Student: An arginine stands out among the mostly nonpolar side chains of this helical site on a eukaryotic DUF423-domain-containing protein.

The target reads: MRGNGERRRRPAQQPTAQQQLEAAQLAMSSLPLSPSSSVMRTGALFGFAAVALGAFGAHGLKNIISDQHLLKSWETAAHYQLVHSVMLCMCGTLGNQVSNRTSNLFSLGTILFSGSIYGLVLTRWKVLGPVTPIGGLLLLGGWASLGVDFM

The starting minibinder, 71 residues long, reads: WKKYEKFEEKFSKKFYEKGKEKFEEAKELGGGNPKKTLKIYIEKMIDLFEEMAFEMLEELAKLLEDDDEEQ

Computed backbone of the complex, before any changes:
Amino acid sequence: MRGNGERRRRPAQQPTAQQQLEAAQLAMSSLPLSPSSSVMRTGALFGFAAVALGAFGAHGLKNIISDQHLLKSWETAAHYQLVHSVMLCMCGTLGNQVSNRTSNLFSLGTILFSGSIYGLVLTRWKVLGPVTPIGGLLLLGGWASLGVDFM
Amino acid sequence: WKKYEKFEEKFSKKFYEKGKEKFEEAKELGGGNPKKTLKIYIEKMIDLFEEMAFEMLEELAKLLEDDDEEQ
């Protein structure tokens, strides 16, 4: 008599408490718990500000400043901010595939690069001029670090 | 104003010199493997970027203190 019970698969064994703990620890260590969420919000904030500041530069700043070099610098700052805000959102999406170094370099580099230009245009404080290349150096580091993350 | 121009020139020269050092270090550590050498070089250059940015900010802060005292 062919018994169908002899062909039944055994139910999978339940993992032990230690095995469950090890799986949970591995899952927690592999999740991008902090950087992906905060990095995404930073990218969104920087992108929002870049669009607003770019619109101000194109439409409002012309009524206050007639120096074409300053107006072009402002436009460059908004453009760089927008491009790197997109990269921050991308880092947030990629999560732990991208090092925290990469997103930190993009964030700080954007602040120093674009922020120094905005400040220089509005206040003419000459000290802000040298801050721009410092920010540029950090942005370069961010791109290089991104490349290394996937080498 | 002129000290800020010298500031940029000073760090440009320092960056170039240290970059050459990092390349030679990467060649030694890469052991003749071009792919390994490239990765090591890029990692060393990232370290250099961070170091130089910090040093430039510190030097700039010192320039700010001197300007405030002279005024």
């Amino acid at each position: 008599m062919r018994g169908n019970g002899e062909r039944r698969r055994r139910p999978a064994q339940q993992p032990t408490a230690q095995q469950q703990l090890e799986a949970a620890q591995l899952a927690m260590s592999s999740l991008p718990l902090s950087p992906s969420s905060s990095v995404m919000r930073t990218g969104a904030l920087f992108g929002f500000a870049a669009v607003a500041l770019g619109a101000f530069g194109a439409h409002g700043l012309k009524n206050i400043i007639s120096d074409q070099h300053l107006l072009k610098s402002w436009e460059t700052a908004a453009h760089y901010q927008l491009v790197h805000s997109v990269m921050l959102c991308m880092c947030g999406t990629l999560g732990n595939q991208v090092s925290n170094r990469t997103s930190n370099l993009f964030s700080l580099g954007t602040i120093l690069f674009s922020g120094s230009i905005y400040g220089l245009v509005l206040t003419r404080w000459k000290v802000l001029g040298p801050v721009t290349p410092i920010g540029g150096l950090l942005l370069l580091g961010g791109w290089a670090s991104l490349g290394v993350d996937f080498m | 104003w002129k000290k800020y121009e010298k500031f940029e020139e000073k760090f440009s020269k320092k960056f170039y010199e240290k970059g050459k050092e990092k390349f030679e270090e990467a060649k030694e550590l890469g052991g003749g493997n071009p792919k390994k050498t490239l990765k090591i070089y890029i990692e060393k250059m990232i370290d250099l970027f961070e170091e130089m940015a910090f040093e430039m900010l510190e030097e700039l802060a010192k320039l700010l203190e001197d300007d405030d005292e002279e005024q």

How should I take the comparisons?

Tutor: All structures and outcomes here are computed by a model, and none is measured. That arginine is the target's R101, and every residue numbered above 100 is likewise the target's. Mutations are always in the binder, and each round is compared with the incumbent, the best design so far.

Student: Round 1 makes I46L and F49A in helix 2. What do the original residues touch?

Tutor: The start has no reliable placement on the target, so we cannot say. The variant is inferior by the score and also lacks a dependable pose. Alanine removes an aromatic ring, but no contacts explain the result.

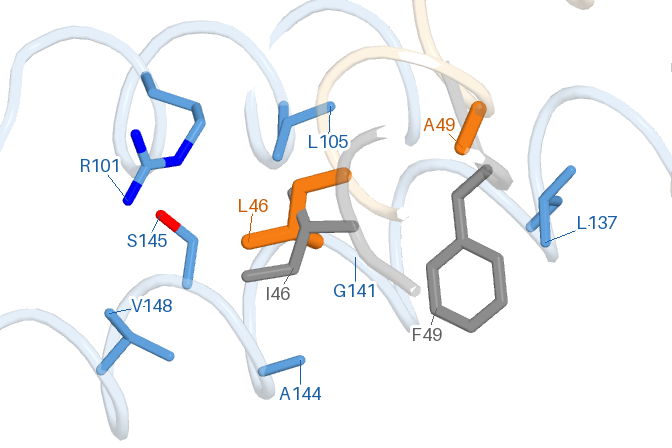
I46L and F49A near target R101, L137 and A144, with old side chains gray, new ones orange and target residues blue. The close-ups each come from a single predicted structure, whose polar contacts are dashed; the text counts only contacts that most of the models share.

Student: Round 2 tries I42L and M56I, also in helix 2 and without known partners.

Tutor: That is a predicted loss. Both swaps keep nonpolar character while changing branching, but the placement stays uncertain and the cause is unclear.

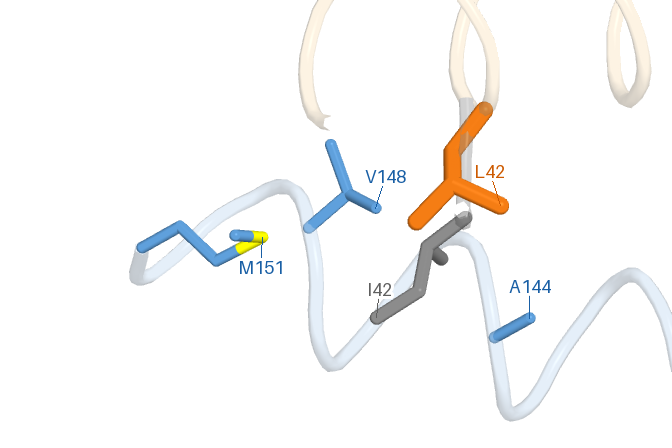
I42L beside target A144, V148 and M151.

Student: What about I42T, L57Q and L60V, along the same helix, in round 3?

Tutor: They make a poorer predicted binder, again without a trustworthy pose. Each reduces hydrophobic surface, which may leave less to bury against the target.

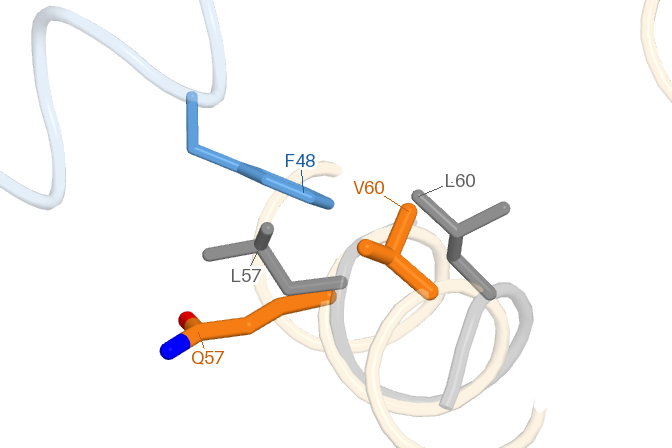
L60V and L57Q with target F48, the old binder overlaid on the new pose.

Student: Round 4 combines W1Q, in the loop at the binder's tip, with I46Q and L60W in helix 2.

Tutor: The combination is predicted to impair binding. With neither design reliably placed, I cannot trace that to the polar glutamines or the bulky tryptophan.

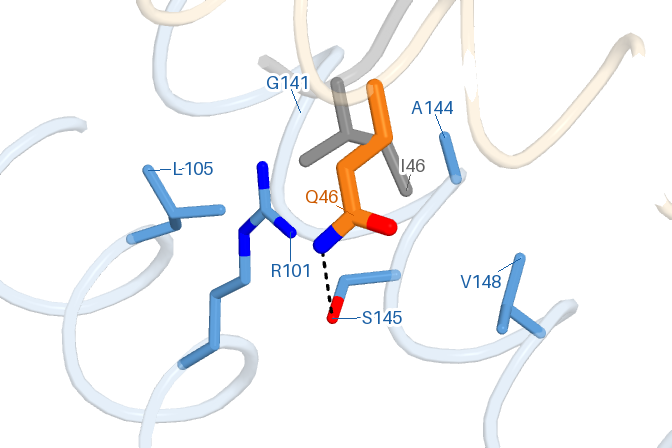
I46Q among target R101, A144, S145 and V148.

Student: Round 5 puts K39L and L57W into helix 2. How does it fare?

Tutor: It is less likely to bind, by the model, so the start remains the incumbent. The pose is still unsettled. Apparently, adding hydrophobic bulk just anywhere is not enough.

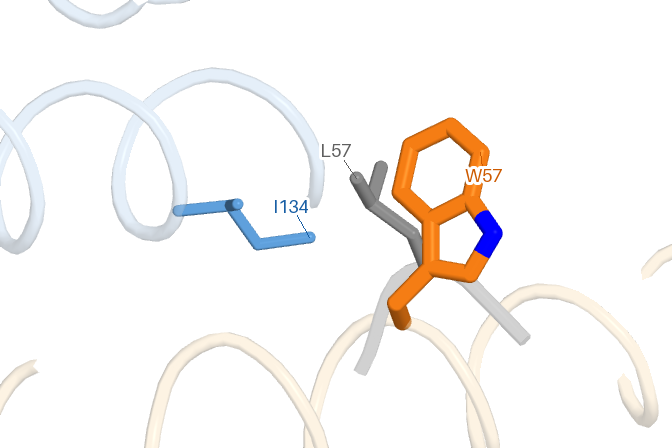
L57W next to target I134.

Student: Round 6 changes neighbours in helix 2, with I42M and E43I.

Tutor: This is a predicted gain, and both mutations carry forward. The binder now has a credible pose, with M42 against target V148 and M151, and I43 against V148. Flexible methionine may fit this nonpolar patch, while isoleucine replaces a charge that would be costly to bury. Their contributions cannot be separated.

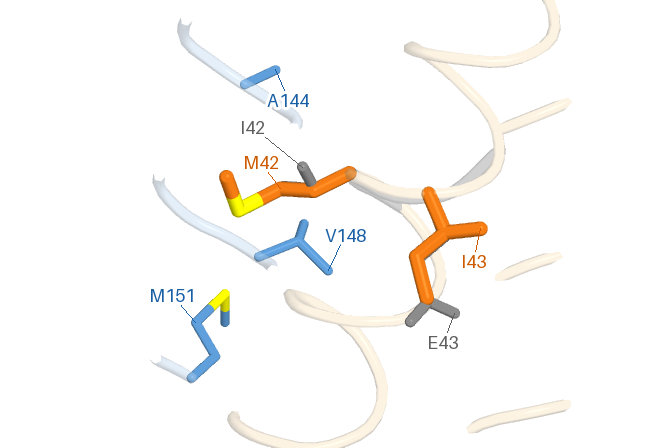
I42M and E43I beside target A144, V148 and M151.

Student: Round 7 makes Y4Q in helix 1 and L60R in helix 2. Both original residues rest on target V127.

Tutor: The variant is far inferior by the score, and its placement becomes unreliable. Valine offers no side-chain partner for an amide or a charge, so either mutation could spoil the packing there.

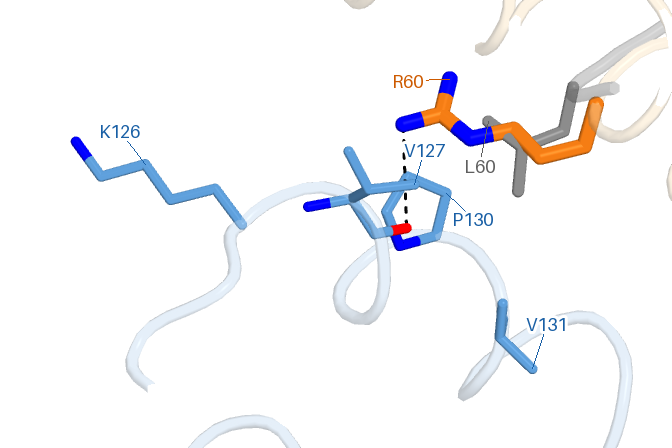
L60R near target K126, V127, P130 and V131.

Student: Round 8 brings E50W and L64I to helix 2. E50 forms a salt bridge with target R101 and touches L105, while L64 meets W125 and V127.

Tutor: A large predicted loss follows, with no dependable pose. Trading the arginine's charge partner for a bulky ring is a plausible cause, though L64I may contribute.

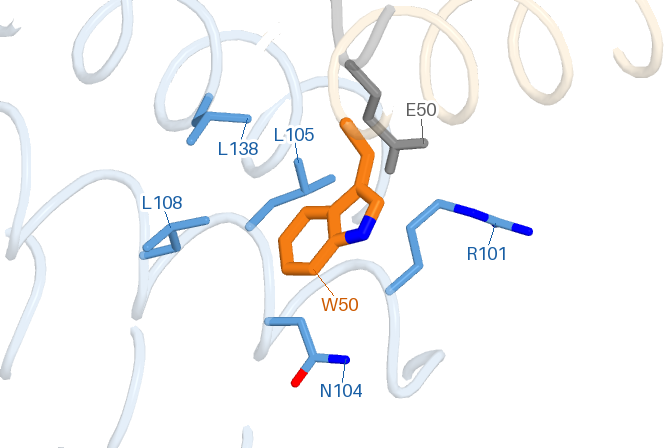
E50W among target R101, L105 and L108.

Student: Round 9 has W1D, K44F and L64V. W1 lies against target K126, K44 in helix 2 has no lasting partner, and L64 touches W125 and V127.

Tutor: The result is a better predicted binder and becomes the incumbent. Neither D1 nor F44 holds a steady contact, and V64 keeps only V127. The contacts do not explain this gain.

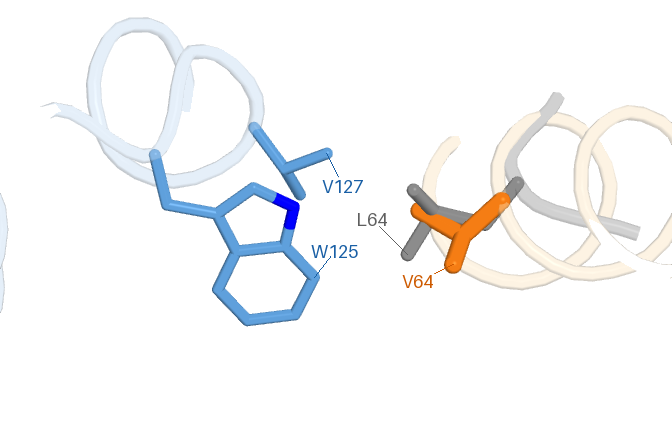
L64V beside target W125 and V127.

Student: Round 10 tries I46V and M52I in helix 2. I46 sits against target R101, A144, S145 and V148, and M52 grazes L137.

Tutor: The two designs are about level by the score, so the incumbent stays. V46 and binder M42 both lose V148, but I52 settles onto L137, binder A53 picks up L137, and binder L57 reaches L112. The added packing may offset what is lost.

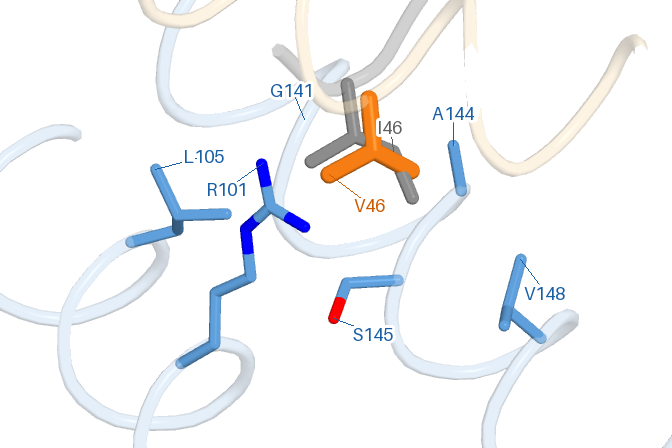
I46V among target R101, A144, S145 and V148.

Student: Round 11 makes E8L and F15L in helix 1. E8 only brushes target P130, and F15 has no consistent contact.

Tutor: The pair is predicted to improve binding, and both are kept. L8 lies against P130 and P133, and L15 just reaches L137, although binder F49 loses G141. Proline rings offer nonpolar surface that probably suits leucine better than glutamate, but F15L may share the credit.

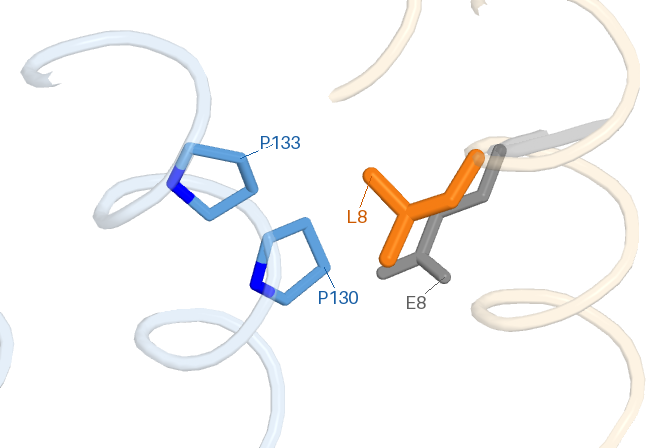
E8L beside target P130 and P133.

Student: Round 12 makes D66E and E70A at the end of helix 2, where neither residue steadily touches the target.

Tutor: Predicted binding is essentially unchanged, and the mutations are not kept. The replacements find no partners either, so this acidic end seems to lie outside the interface.

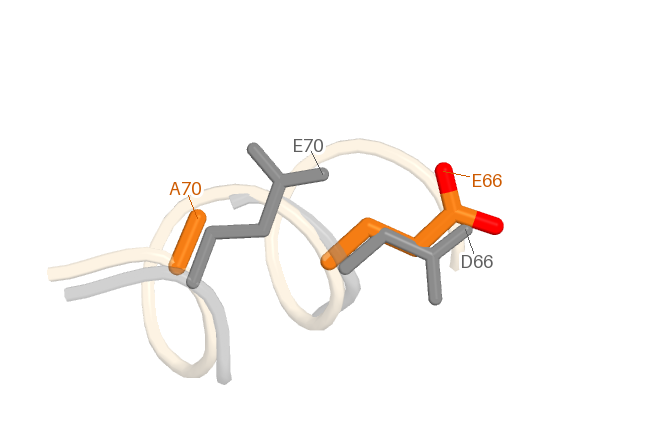
D66E and E70A, with no target residue near enough to draw.

Student: Round 13 combines M42I, F54A and M56F in helix 2. M42 contacts target A144, G147, V148 and M151, F54 contacts L108, and M56 contacts I134.

Tutor: This design is much less likely to bind, by the model, and cannot be placed reliably. Flexible methionines give way to stiffer shapes while the ring against L108 disappears. All the replacements are nonpolar, which suggests that shape and size matter too.

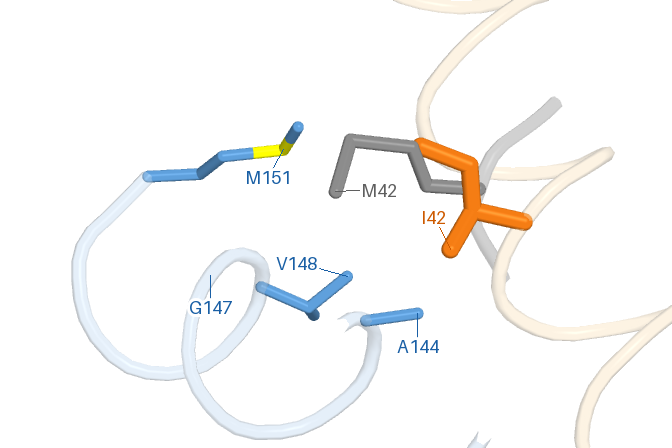
M42I near target A144, G147, V148 and M151.

Student: Round 14 pairs Y4I with M52Y. Y4 spans target K126, V127 and P130, and M52 now rests on L137.

Tutor: It is a far poorer predicted binder, with an uncertain pose. Isoleucine may not cover the surface that the tyrosine ring does, or the new ring at binder position 52 may crowd L137.

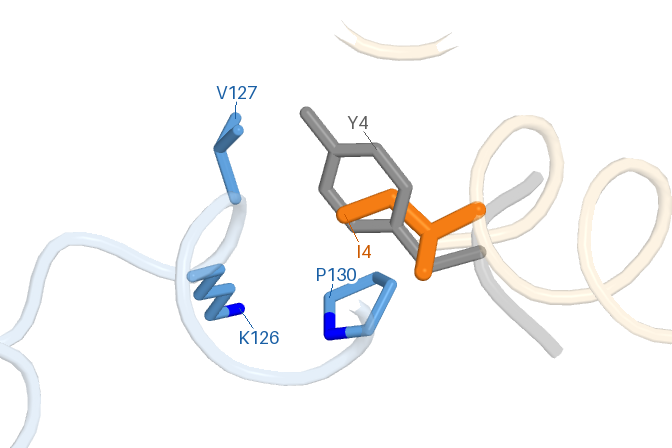
Y4I beside target K126, V127 and P130.

Student: Round 15 makes F49V and L60V. F49 leans on target L137 and L140, and L60 on V127 and P130.

Tutor: The predicted loss is large. V49 keeps L137 but trades L140 for L138, while V60 only skims V127, P130, V131 and I134. Elsewhere in the binder, L8 loses P130, L38 loses M151 and I46 loses V148, although L57 gains L112 and V64 gains W125. The shorter side chains may shift the whole binder into a poorer fit.

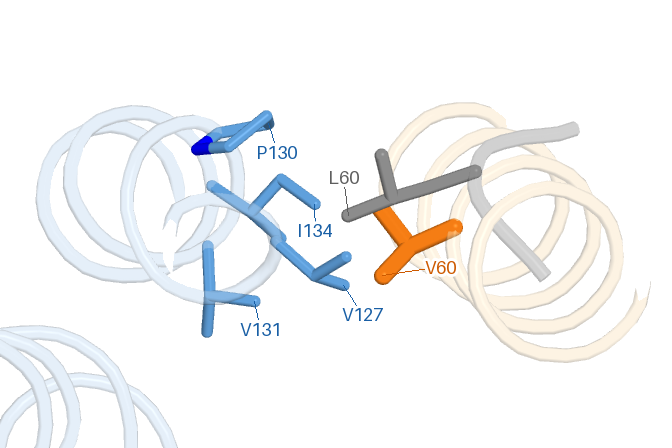
L60V among target V127, P130, V131 and I134.

Student: Round 16 tries E9K, F11Y and I46T. E9 and F11, in helix 1, lack stable partners, while I46 touches target R101, A144, S145 and V148.

Tutor: It is about as likely to bind, by the model, and the incumbent stands. K9 and Y11 stay unengaged, and T46 keeps R101 and S145. Binder F49 regains G141 as M42 loses V148. Threonine branches like isoleucine, and these partly polar surroundings may tolerate its hydroxyl.

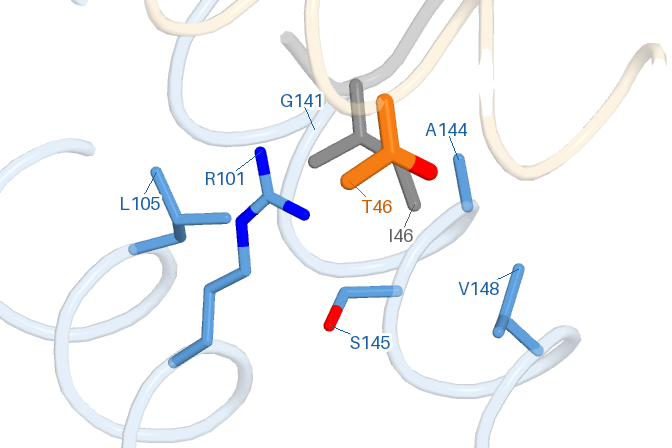
I46T near target R101, A144, S145 and V148.

Student: Round 17 makes I46M and F49R. I46 has those same partners, and F49 lies against target L137 and L140.

Tutor: Together they are predicted to impair binding severely, and no reliable pose remains. Placing a charge against leucines is probably costly, though losing the branched side chain at binder position 46 could also matter.

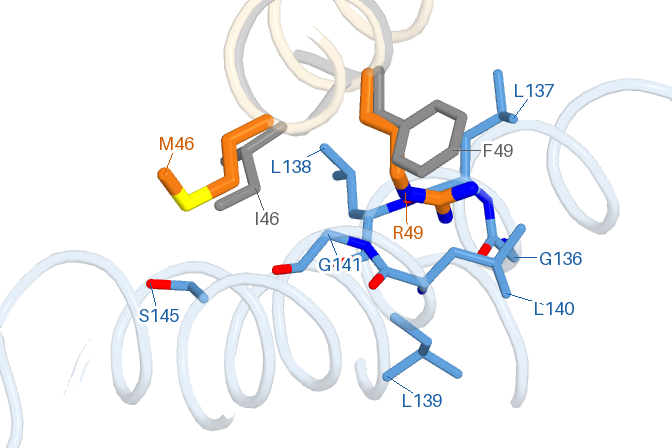
I46M and F49R overlaid on the earlier design's pose, near target L137, L140 and S145.

Student: Round 18 brings L38Y and E50D to helix 2. L38 touches target M151, while E50 pairs with R101 and touches L105.

Tutor: The variant is inferior by the score. Y38 still meets M151, and D50 keeps the salt bridge but loses L105. Binder K39 also loses its hydrogen bond to the M151 backbone, and M42 loses V148. Glutamate's extra reach may matter, or tyrosine may disturb its neighbours.

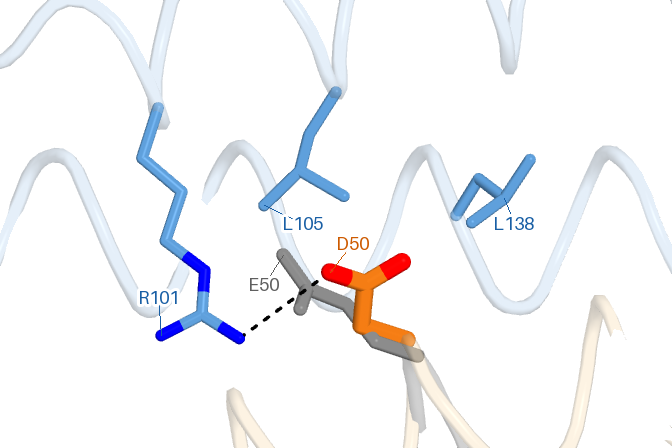
E50D beside target R101, L105 and L138.

Student: Round 19 makes F49G and L57Q. F49 contacts target L137 and L140, and L57 contacts I134.

Tutor: That gives a much poorer predicted binder with no trustworthy placement. Glycine removes the side chain and tends to destabilize helices, while glutamine brings a polar group to a hydrophobic contact. Either could be responsible.

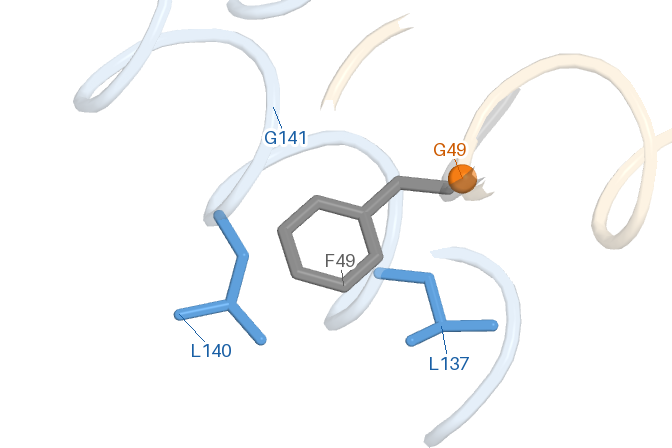
F49G overlaid on the earlier design's pose, near target L137, L140 and G141.

Student: Which design comes out best overall?

Tutor: The one from round 11, carrying W1D, E8L, F15L, I42M, E43I, K44F and L64V. It is far superior to the start by the score, and its interface is predicted with confidence.

Its sequence is: DKKYEKFLEKFSKKLYEKGKEKFEEAKELGGGNPKKTLKIYMIFMIDLFEEMAFEMLEELAKLVEDDDEEQ

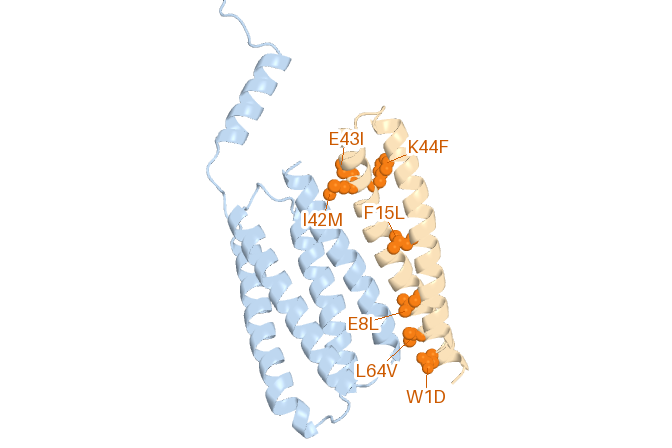
The whole final complex, with the target pale blue, the binder pale orange and side chains that differ from the start as orange spheres.

Student: So what does this target want from a binder?

Tutor: The predictions favor a long nonpolar face with acidic partners for the arginine. At one end, binder L38, M42 and I43 cover the patch around target V148 and M151, and K39 hydrogen bonds to the M151 backbone. In the middle, binder F49, M52 and A53 meet the leucines from L137 to L140, F54 meets L108, and M56 and L57 meet I134. At the other end, binder Y4, F7, L8, L60 and V64 cover the region around V127 and P130. Binder D47 and E50 form salt bridges with R101.

The favored side chains are flexible methionine at binder position 42, aromatic rings at 4 and 49, leucines at 8, 57 and 60, and glutamate at 50. Position 46 appears to tolerate smaller branched residues, and positions 66 and 70 seem to matter little. The predictions argue against putting charges or amides on the nonpolar face, shrinking F49 or L60, or replacing E50. Because every round changes several residues together, each preference for a single position remains an inference.